The site poses a mixed chemical problem: a binder must cover a leucine-rich helix and, beside it, strands and loops that offer backbone hydrogen bonds and acidic side chains. The target is an SsgA family sporulation/cell division regulator from Actinomycetes, and the binder is an 80-residue minibinder.

Target sequence: MARQAPPTGDIMRFHDQPEDVEGHHPGPDRPGLRAHLTMELATTPGLVHQLRTDLDYDPADPLVVSLTFHLPGDHPVVWTVARGLLLDGLRGPVGEGDVQVRPHPGQPDRIELQLHSPTGSAFLGASRAALQEVLQRTTLLVPVGAELPAEELDGALTRLLDGAAAGEG

Starting binder: MAQKILNALKSFLENVGNNPNLSEKEKKEAFSLVLQVFVAYKEELKKLSDEELRELFKLTREVFPGYGYYPGPDKEKYFR

Backbone model:
């Protein structure tokens, strides 16, 4: 049976990503976190979709969170977001780029997440309590401010310089 | 030191932005490294001018479209 996916999935795709995007899997020494959330996708006026969303956090990559949005009749869409953006977005508007997070206007129990791509913008609503709980669990794995131990700090500039000099030749 | 870090970030971002062959995994690793440098050298980056920081963050956004990049709640709070 062929099923027509609504065009709203296309406005959330930013990269020309194939449907074979690999899930992130934490290493064996530091178990990660996968949480399931339901978000509400607002598109055209009066149209709201419930959107199954996974949040993945890997302590080996402690500054970022992966959000996987499961679109009906289409492959999942993955967005990589700084953890700090989500944490601070619980308390006030943050974000200067393609991802913006803020407390939902007029709905204090909700958080608004905006995703911007060349084809349009998606406005997502999430439970403040659910998102806060998941993010708090990530801070139990790696506390804010403890993401980079001293030996990682020493190597960061070297890795940056090696990547810049190599230029992907 | 602040100028060395700025120049290294700009060169890295330009190399990533000019490479159409990066896999999505490689792009995510590059994004994570840039964030690591922002954290590791936060105090050095605070020494940059507002215009230098604005240019750096604009370039970061241009190289990582569709990523949730975040240098902090605002420049004052992030770079204290």
């Amino acid at each position: 049976m062929a099923r027509q996916a609504p065009p709203t999935g296309d406005i959330m795709r930013f990269h020309d990503q194939p449907e074979d995007v690999e899930g992130h899997h934490p290493g064996p020494d530091r178990p990660g976190l996968r949480a399931h959330l339901t978000m509400e996708l607002a598109t055209t006026p009066g149209l709201v979709h419930q959107l199954r969303t996974d949040l993945d956090y890997d302590p080996a990559d402690p500054l970022v969170v992966s959000l996987t949005f499961h679109l009906p009749g289409d492959h999942p869409v993955v967005w990589t977001v700084a953890r700090g953006l989500l944490l601070d977005g619980l308390r006030g508007p943050v974000g200067e780029g393609d991802v913006q997070v803020r407390p939902h206007p007029g709905q204090p129990d909700r958080i608004e997440l905006q995703l911007h791509s060349p084809t349009g913008s998606a406005f997502l609503g999430a439970s403040r309590a659910a998102l806060q709980e998941v993010l708090q669990r990530t801070t139990l794995l790696v506390p804010v401010g403890a993401e980079l131990p001293a030996e990682e700090l020493d190597g960061a500039l070297t890795r940056l310089l090696d990547g810049a000099a190599a230029g992907e030749g | 030191m602040a100028q060395k870090i700025l120049n290294a970030l700009k060169s890295f971002l330009e190399n990533v932005g000019n490479n159409p062959n990066l896999s999505e995994k490689e792009k995510k690793e590059a994004f994570s490294l840039v964030l690591q440098v922002f954290v590791a050298y936060k105090e050095e980056l605070k020494k940059l001018s507002d215009e230098e920081l604005r240019e750096l963050f604009k370039l970061t956004r241009e190289v990582f479209p569709g990523y949730g990049y975040y240098p902090g709640p605002d420049k004052e709070k992030y770079f204290r």

All structures and outcomes here are computed, and no measured affinity supports them. Each design mutates the incumbent, the best binder so far, which is initially the starting sequence.

## Design 1

A8→V enlarges a helix 1 residue that rests against target L160 and L161. The model finds binding about equally likely, so the incumbent stays. Valine also reaches target L157, and binder Y69 picks up target E96 and G97, without evident benefit.

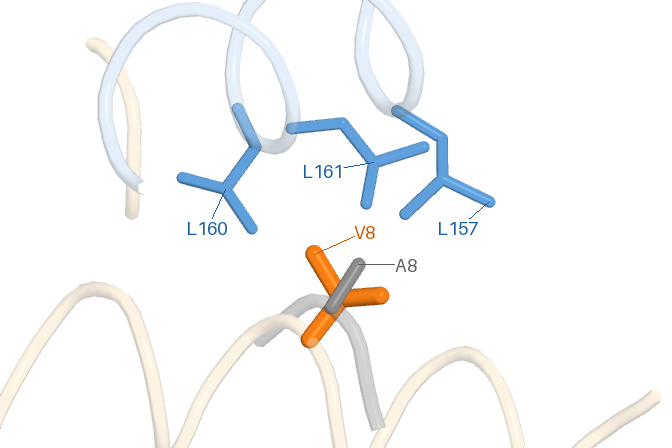
A8→V beside target L157, L160 and L161, with the old side chain gray, the new one orange and the target's residues blue. Each close-up shows one of several predicted models, with close polar atoms joined by dashes; the text follows the consensus of the predictions, so the two can differ.

## Design 2

L33→M/Y67→M/G68→I alters helix 2 and the binder's long loop. L33 contacts target R159 and L160, Y67 contacts target H15 and T80, and G68 pairs backbone to backbone with target T80 and A82. By the model, this design is far less likely to bind, and it is dropped. No reliable pose emerges. A branched side chain may disrupt glycine's close backbone pairing, but no mutation is tested alone.

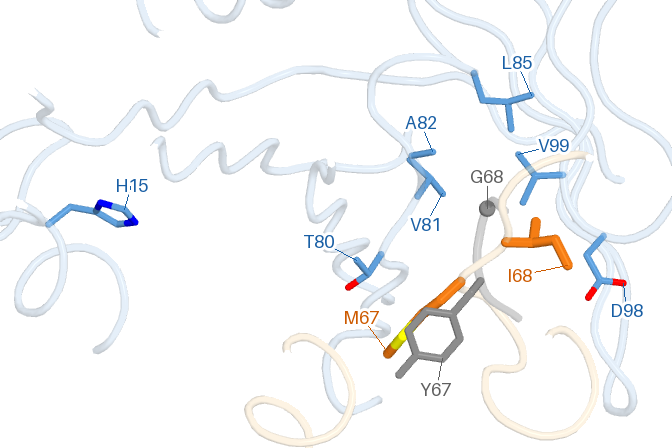
G68→I and Y67→M near target H15, T80, A82 and D98.

## Design 3

M1→Y replaces the N-terminal residue, which only grazes target L157. The change is expected to hurt and is not kept. Tyrosine also just brushes L157, while binder Y70 stops packing against target D88. The local contacts do not explain the decline.

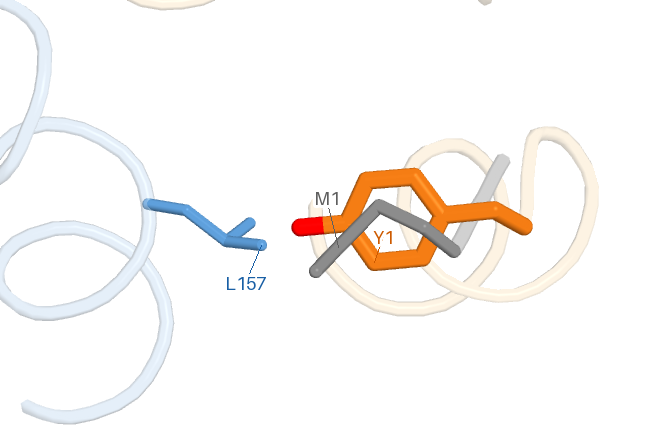
M1→Y beside target L157.

## Design 4

F31→M/L33→K/A40→M changes helix 2, where F31 lies against target V64 and T80, L33 against target R159 and L160, and A40 against target L153. Predicted binding becomes much less likely, and the incumbent stands. The model cannot place this binder with confidence. Losing the aromatic ring, putting a positive charge near R159 or crowding L153 could each contribute.

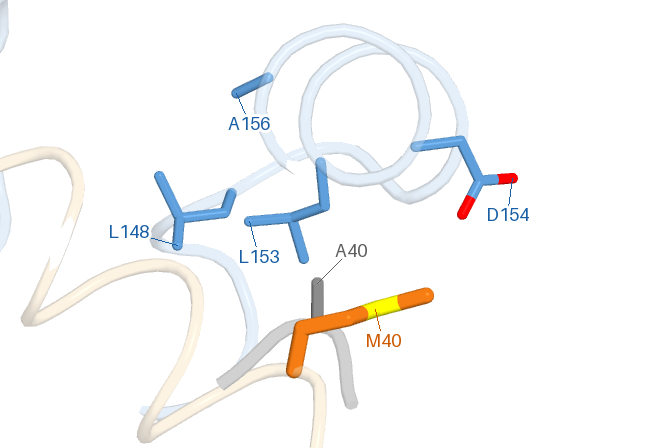
A40→M among target L148, L153, D154 and A156.

## Design 5

F12→V shrinks a helix 1 side chain that covers target L160, G163 and A164. The model rates this design less likely to bind, so F12 remains. Valine no longer reaches A164, and binder A8, K28 and V37 lose packing, although binder Y69 and P71 gain some. The broad ring probably covers this flat stretch of helix better.

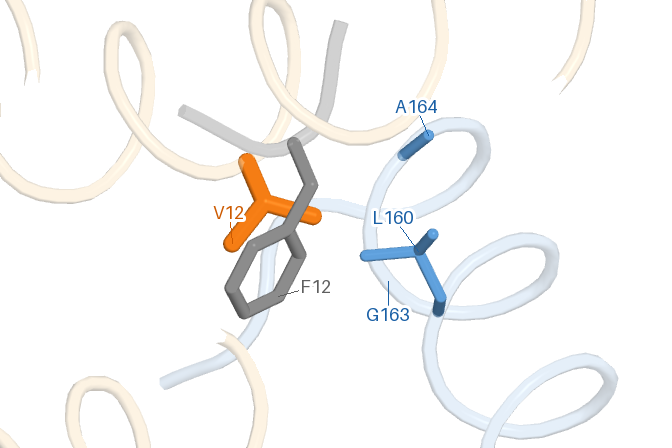
F12→V against target L160, G163 and A164.

## Design 6

K28→Y/V39→K/P73→T spans helices 2 and 4. K28 forms a salt bridge with target D61 and touches target T80, V39 sits on target L63 and L148, and P73 skims target D88. Together the mutations are expected to hurt severely, and they are discarded. The pose is uncertain. Removing the salt bridge and placing a charge against leucines are both plausible causes.

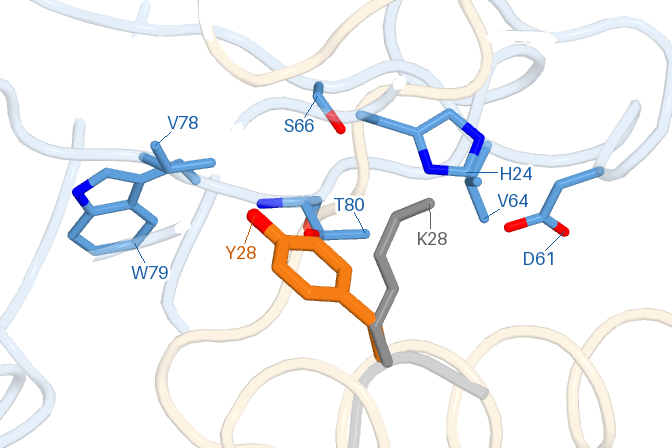
K28→Y, laid onto the incumbent's pose, near target D61, V64 and T80.

## Design 7

Q36→D changes a helix 2 residue that lies across target L63 and L148 and hydrogen-bonds to target R159. Binding is less likely by the model, and the incumbent holds. Aspartate retains only L148 and forms no salt bridge with R159. It is probably too short and polar to cover the leucines.

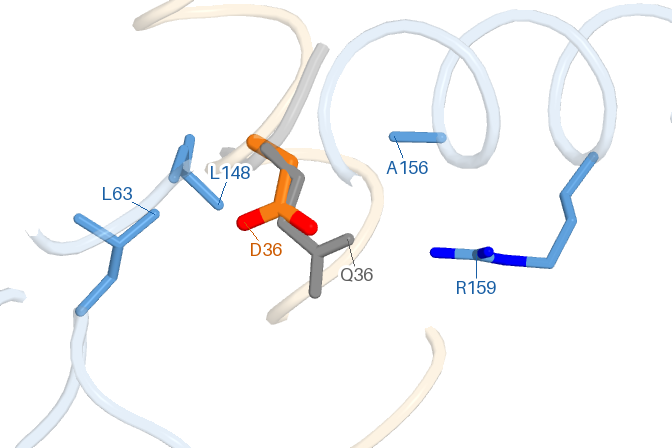
Q36→D among target L63, L148, A156 and R159.

## Design 8

N15→S/V39→A/Y41→L shortens residues in helices 1 and 2 that meet target A164, the target L63/L148 pair and target L157, respectively. The combination is expected to hurt and is set aside. L41 still contacts L157, but S15 has no persistent partner and A39 hardly reaches L148. Binder A8 and L33 also lose leucine contacts, so thinner packing overall is a likely cause.

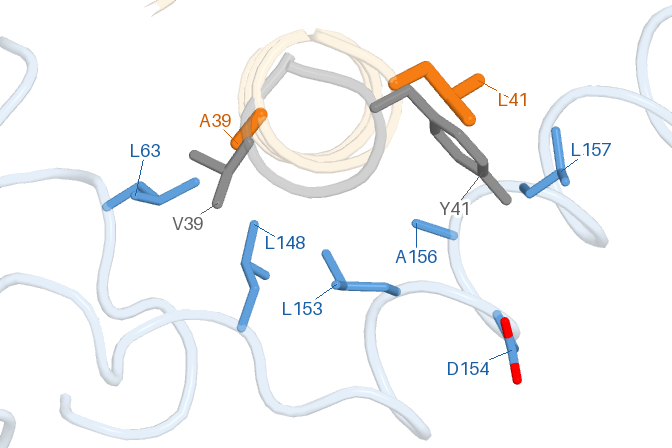
Y41→L and V39→A near target L63, L148, L153 and L157.

## Design 9

F12→V/N15→S/G68→H alters the helix 1 residues over target L160, G163 and A164, along with the glycine paired with target T80 and A82. This design is far less likely to bind, by the model, and goes no further. It has no dependable pose. Earlier designs containing V12 or S15 declined less, which casts suspicion on H68, although the effects could be cumulative.

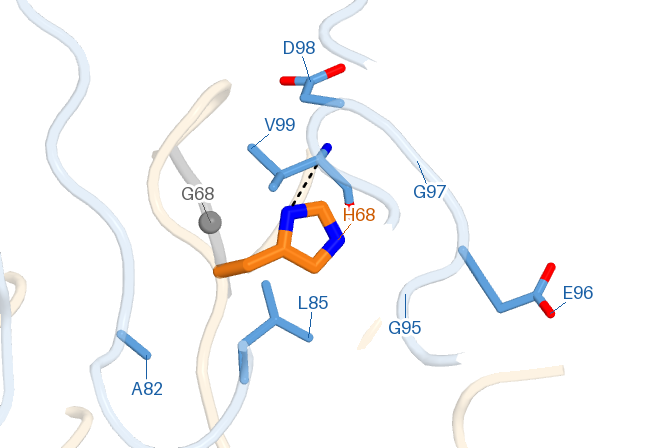
G68→H near target A82, L85, G97 and D98.

## Design 10

E24→P replaces a residue early in helix 2 that contacts target Q17. The mutation is expected to help, and this design becomes the incumbent. Proline only lightly touches target P18, but binder Y67 and Y69 gain backbone hydrogen bonds with target D98 and E96, respectively. Proline may steady the helix's first turn, or removing a negative charge may suit the acidic target loop nearby.

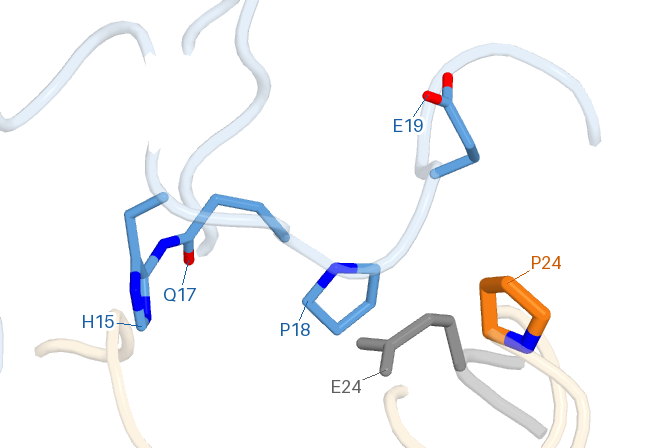
E24→P near target H15, Q17, P18 and E19.

## Design 11

K25→E reverses the charge of a helix 2 residue with no lasting target contact. The model judges binding less likely than with E24→P alone, so lysine stays. Glutamate finds no partner either, leaving the contacts uninformative. Longer-range repulsion from the acidic target is one possibility.

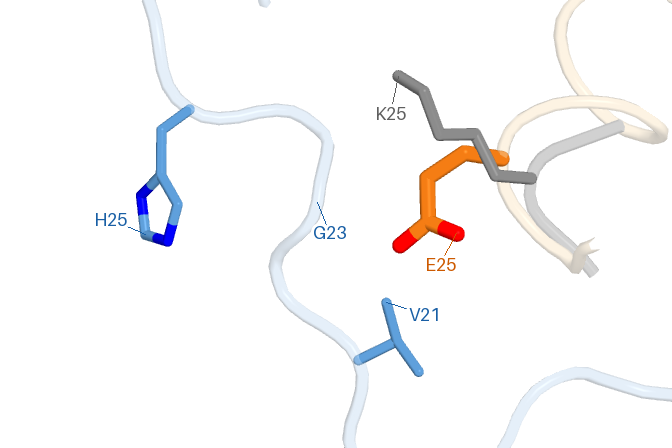
K25→E near target V21, G23 and H25.

## Design 12

L33→Q/Q36→F/G66→R changes helix 2 and the long loop. In the incumbent, L33 meets target R159 and L160, Q36 meets target L63 and L148, and the G66 backbone hydrogen-bonds to target D98. The set is expected to hurt and is not adopted. F36 extends to target E152, L153 and A156, while R66 adds a salt bridge with target D16, packing against W79 and backbone pairing with T80. However, Q33 scarcely reaches its partners and binder A40 loses target L153. These losses may outweigh the gains.

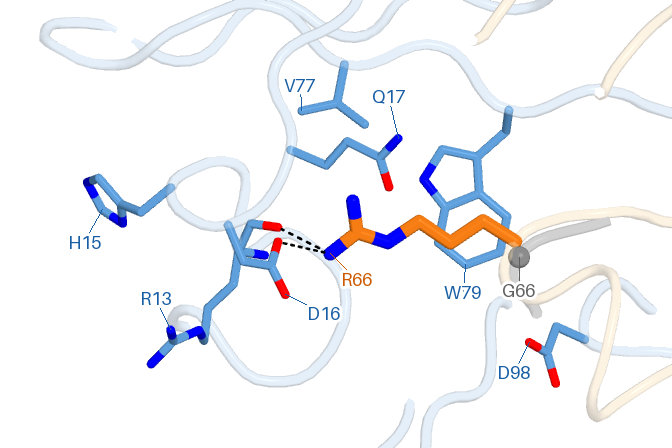
G66→R near target D16, W79 and D98.

## Design 13

E29→A/Q36→K/P65→R affects the same helix and loop. E29 has no stable contact, Q36 covers target L63 and L148, and P65 grazes target Q17 and D98. By the model, the design is more likely to bind, and it takes over as incumbent, retaining P24. A29 makes no steady contact, K36 keeps both leucines despite the like charge of target R159 nearby, and R65 lies against target F14. The backbone bonds gained in design 10 disappear. Each mutation makes the binder more positive, which may suit this acidic target, but none can be credited individually.

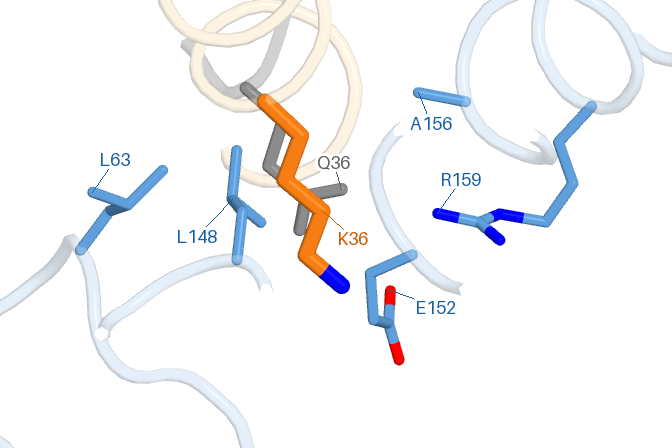
Q36→K among target L63, L148, E152 and R159.

## Design 14

L35→W enlarges a helix 2 residue seated against target L63 and A82. The model expects it to hurt greatly, and leucine is retained. Tryptophan touches the same residues, so the contacts alone give no explanation. Its rigid rings may be too bulky for the space.

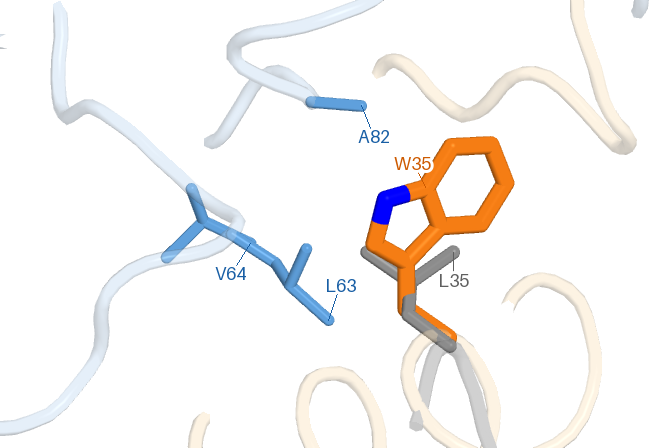
L35→W against target L63, V64 and A82.

## Design 15

N15→Y/L35→F/R65→L changes helix 1, helix 2 and the long loop. N15 now hydrogen-bonds to the target A164 backbone and touches G167, L35 meets target L63 and A82, and R65 meets target F14. Modelled binding is far less likely, leaving the incumbent in place. F35 adds target V64 and L65 adds target P118, but Y15 loses the hydrogen bond, as does binder G66 with target D98. Crowding at position 35 would agree with design 14, though the other mutations may contribute.

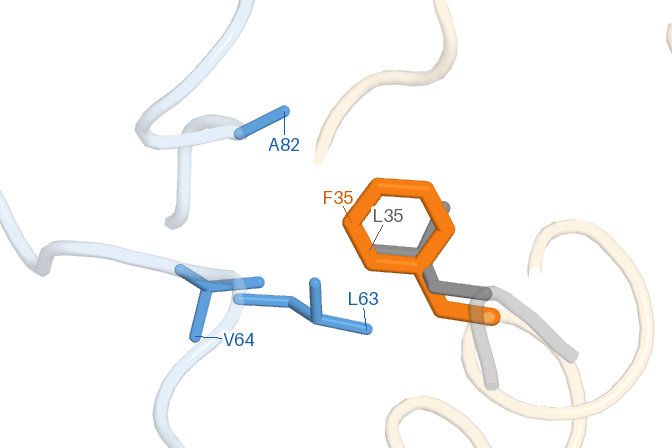
L35→F against target L63, V64 and A82.

## What the predictions favor

The best design is design 13, which carries E24→P/E29→A/Q36→K/P65→R. It is more likely to bind than the start, by the model, and its interface is confidently predicted.

Final binder: MAQKILNALKSFLENVGNNPNLSPKEKKAAFSLVLKVFVAYKEELKKLSDEELRELFKLTREVFRGYGYYPGPDKEKYFR

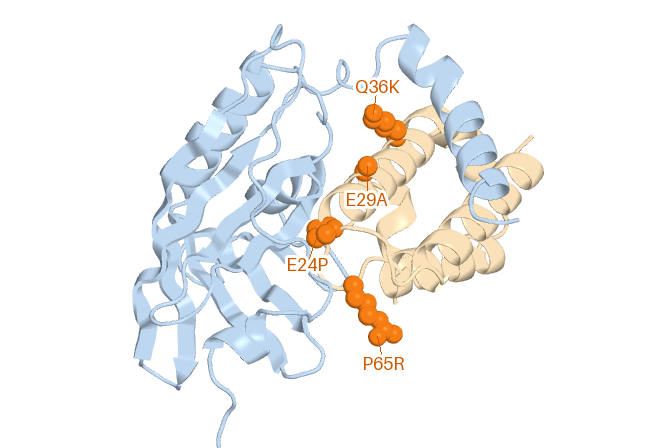
The final complex, with the target pale blue, the binder pale orange and side chains that differ from the start as orange spheres.

The predictions favor nonpolar coverage of the target helix from L153 to G163, supplied by binder I5, A8, L9, F12, L33, V37, A40 and Y41. Position 12 does better with phenylalanine than valine, while position 8 accepts alanine or valine. Around target L63, they favor leucine at binder position 35 and a long, flexible side chain at 36, supported by F31 and V39.

The polar anchors are binder K28 and S32 on target D61, the G68 backbone on target T80 and A82, the G66 backbone on target D98, and Y70 on target D88. Support for keeping them comes from the modelled structure and, for K28, G66 and G68, from combined mutations only. At the periphery, the predictions favor proline at 24 and, tentatively, added positive charge.

They disfavor aromatic bulk at binder position 35, aspartate at 36, glutamate at 25, tyrosine at 1 and probably large side chains at 68. Additional contacts alone do not make predicted binding more likely.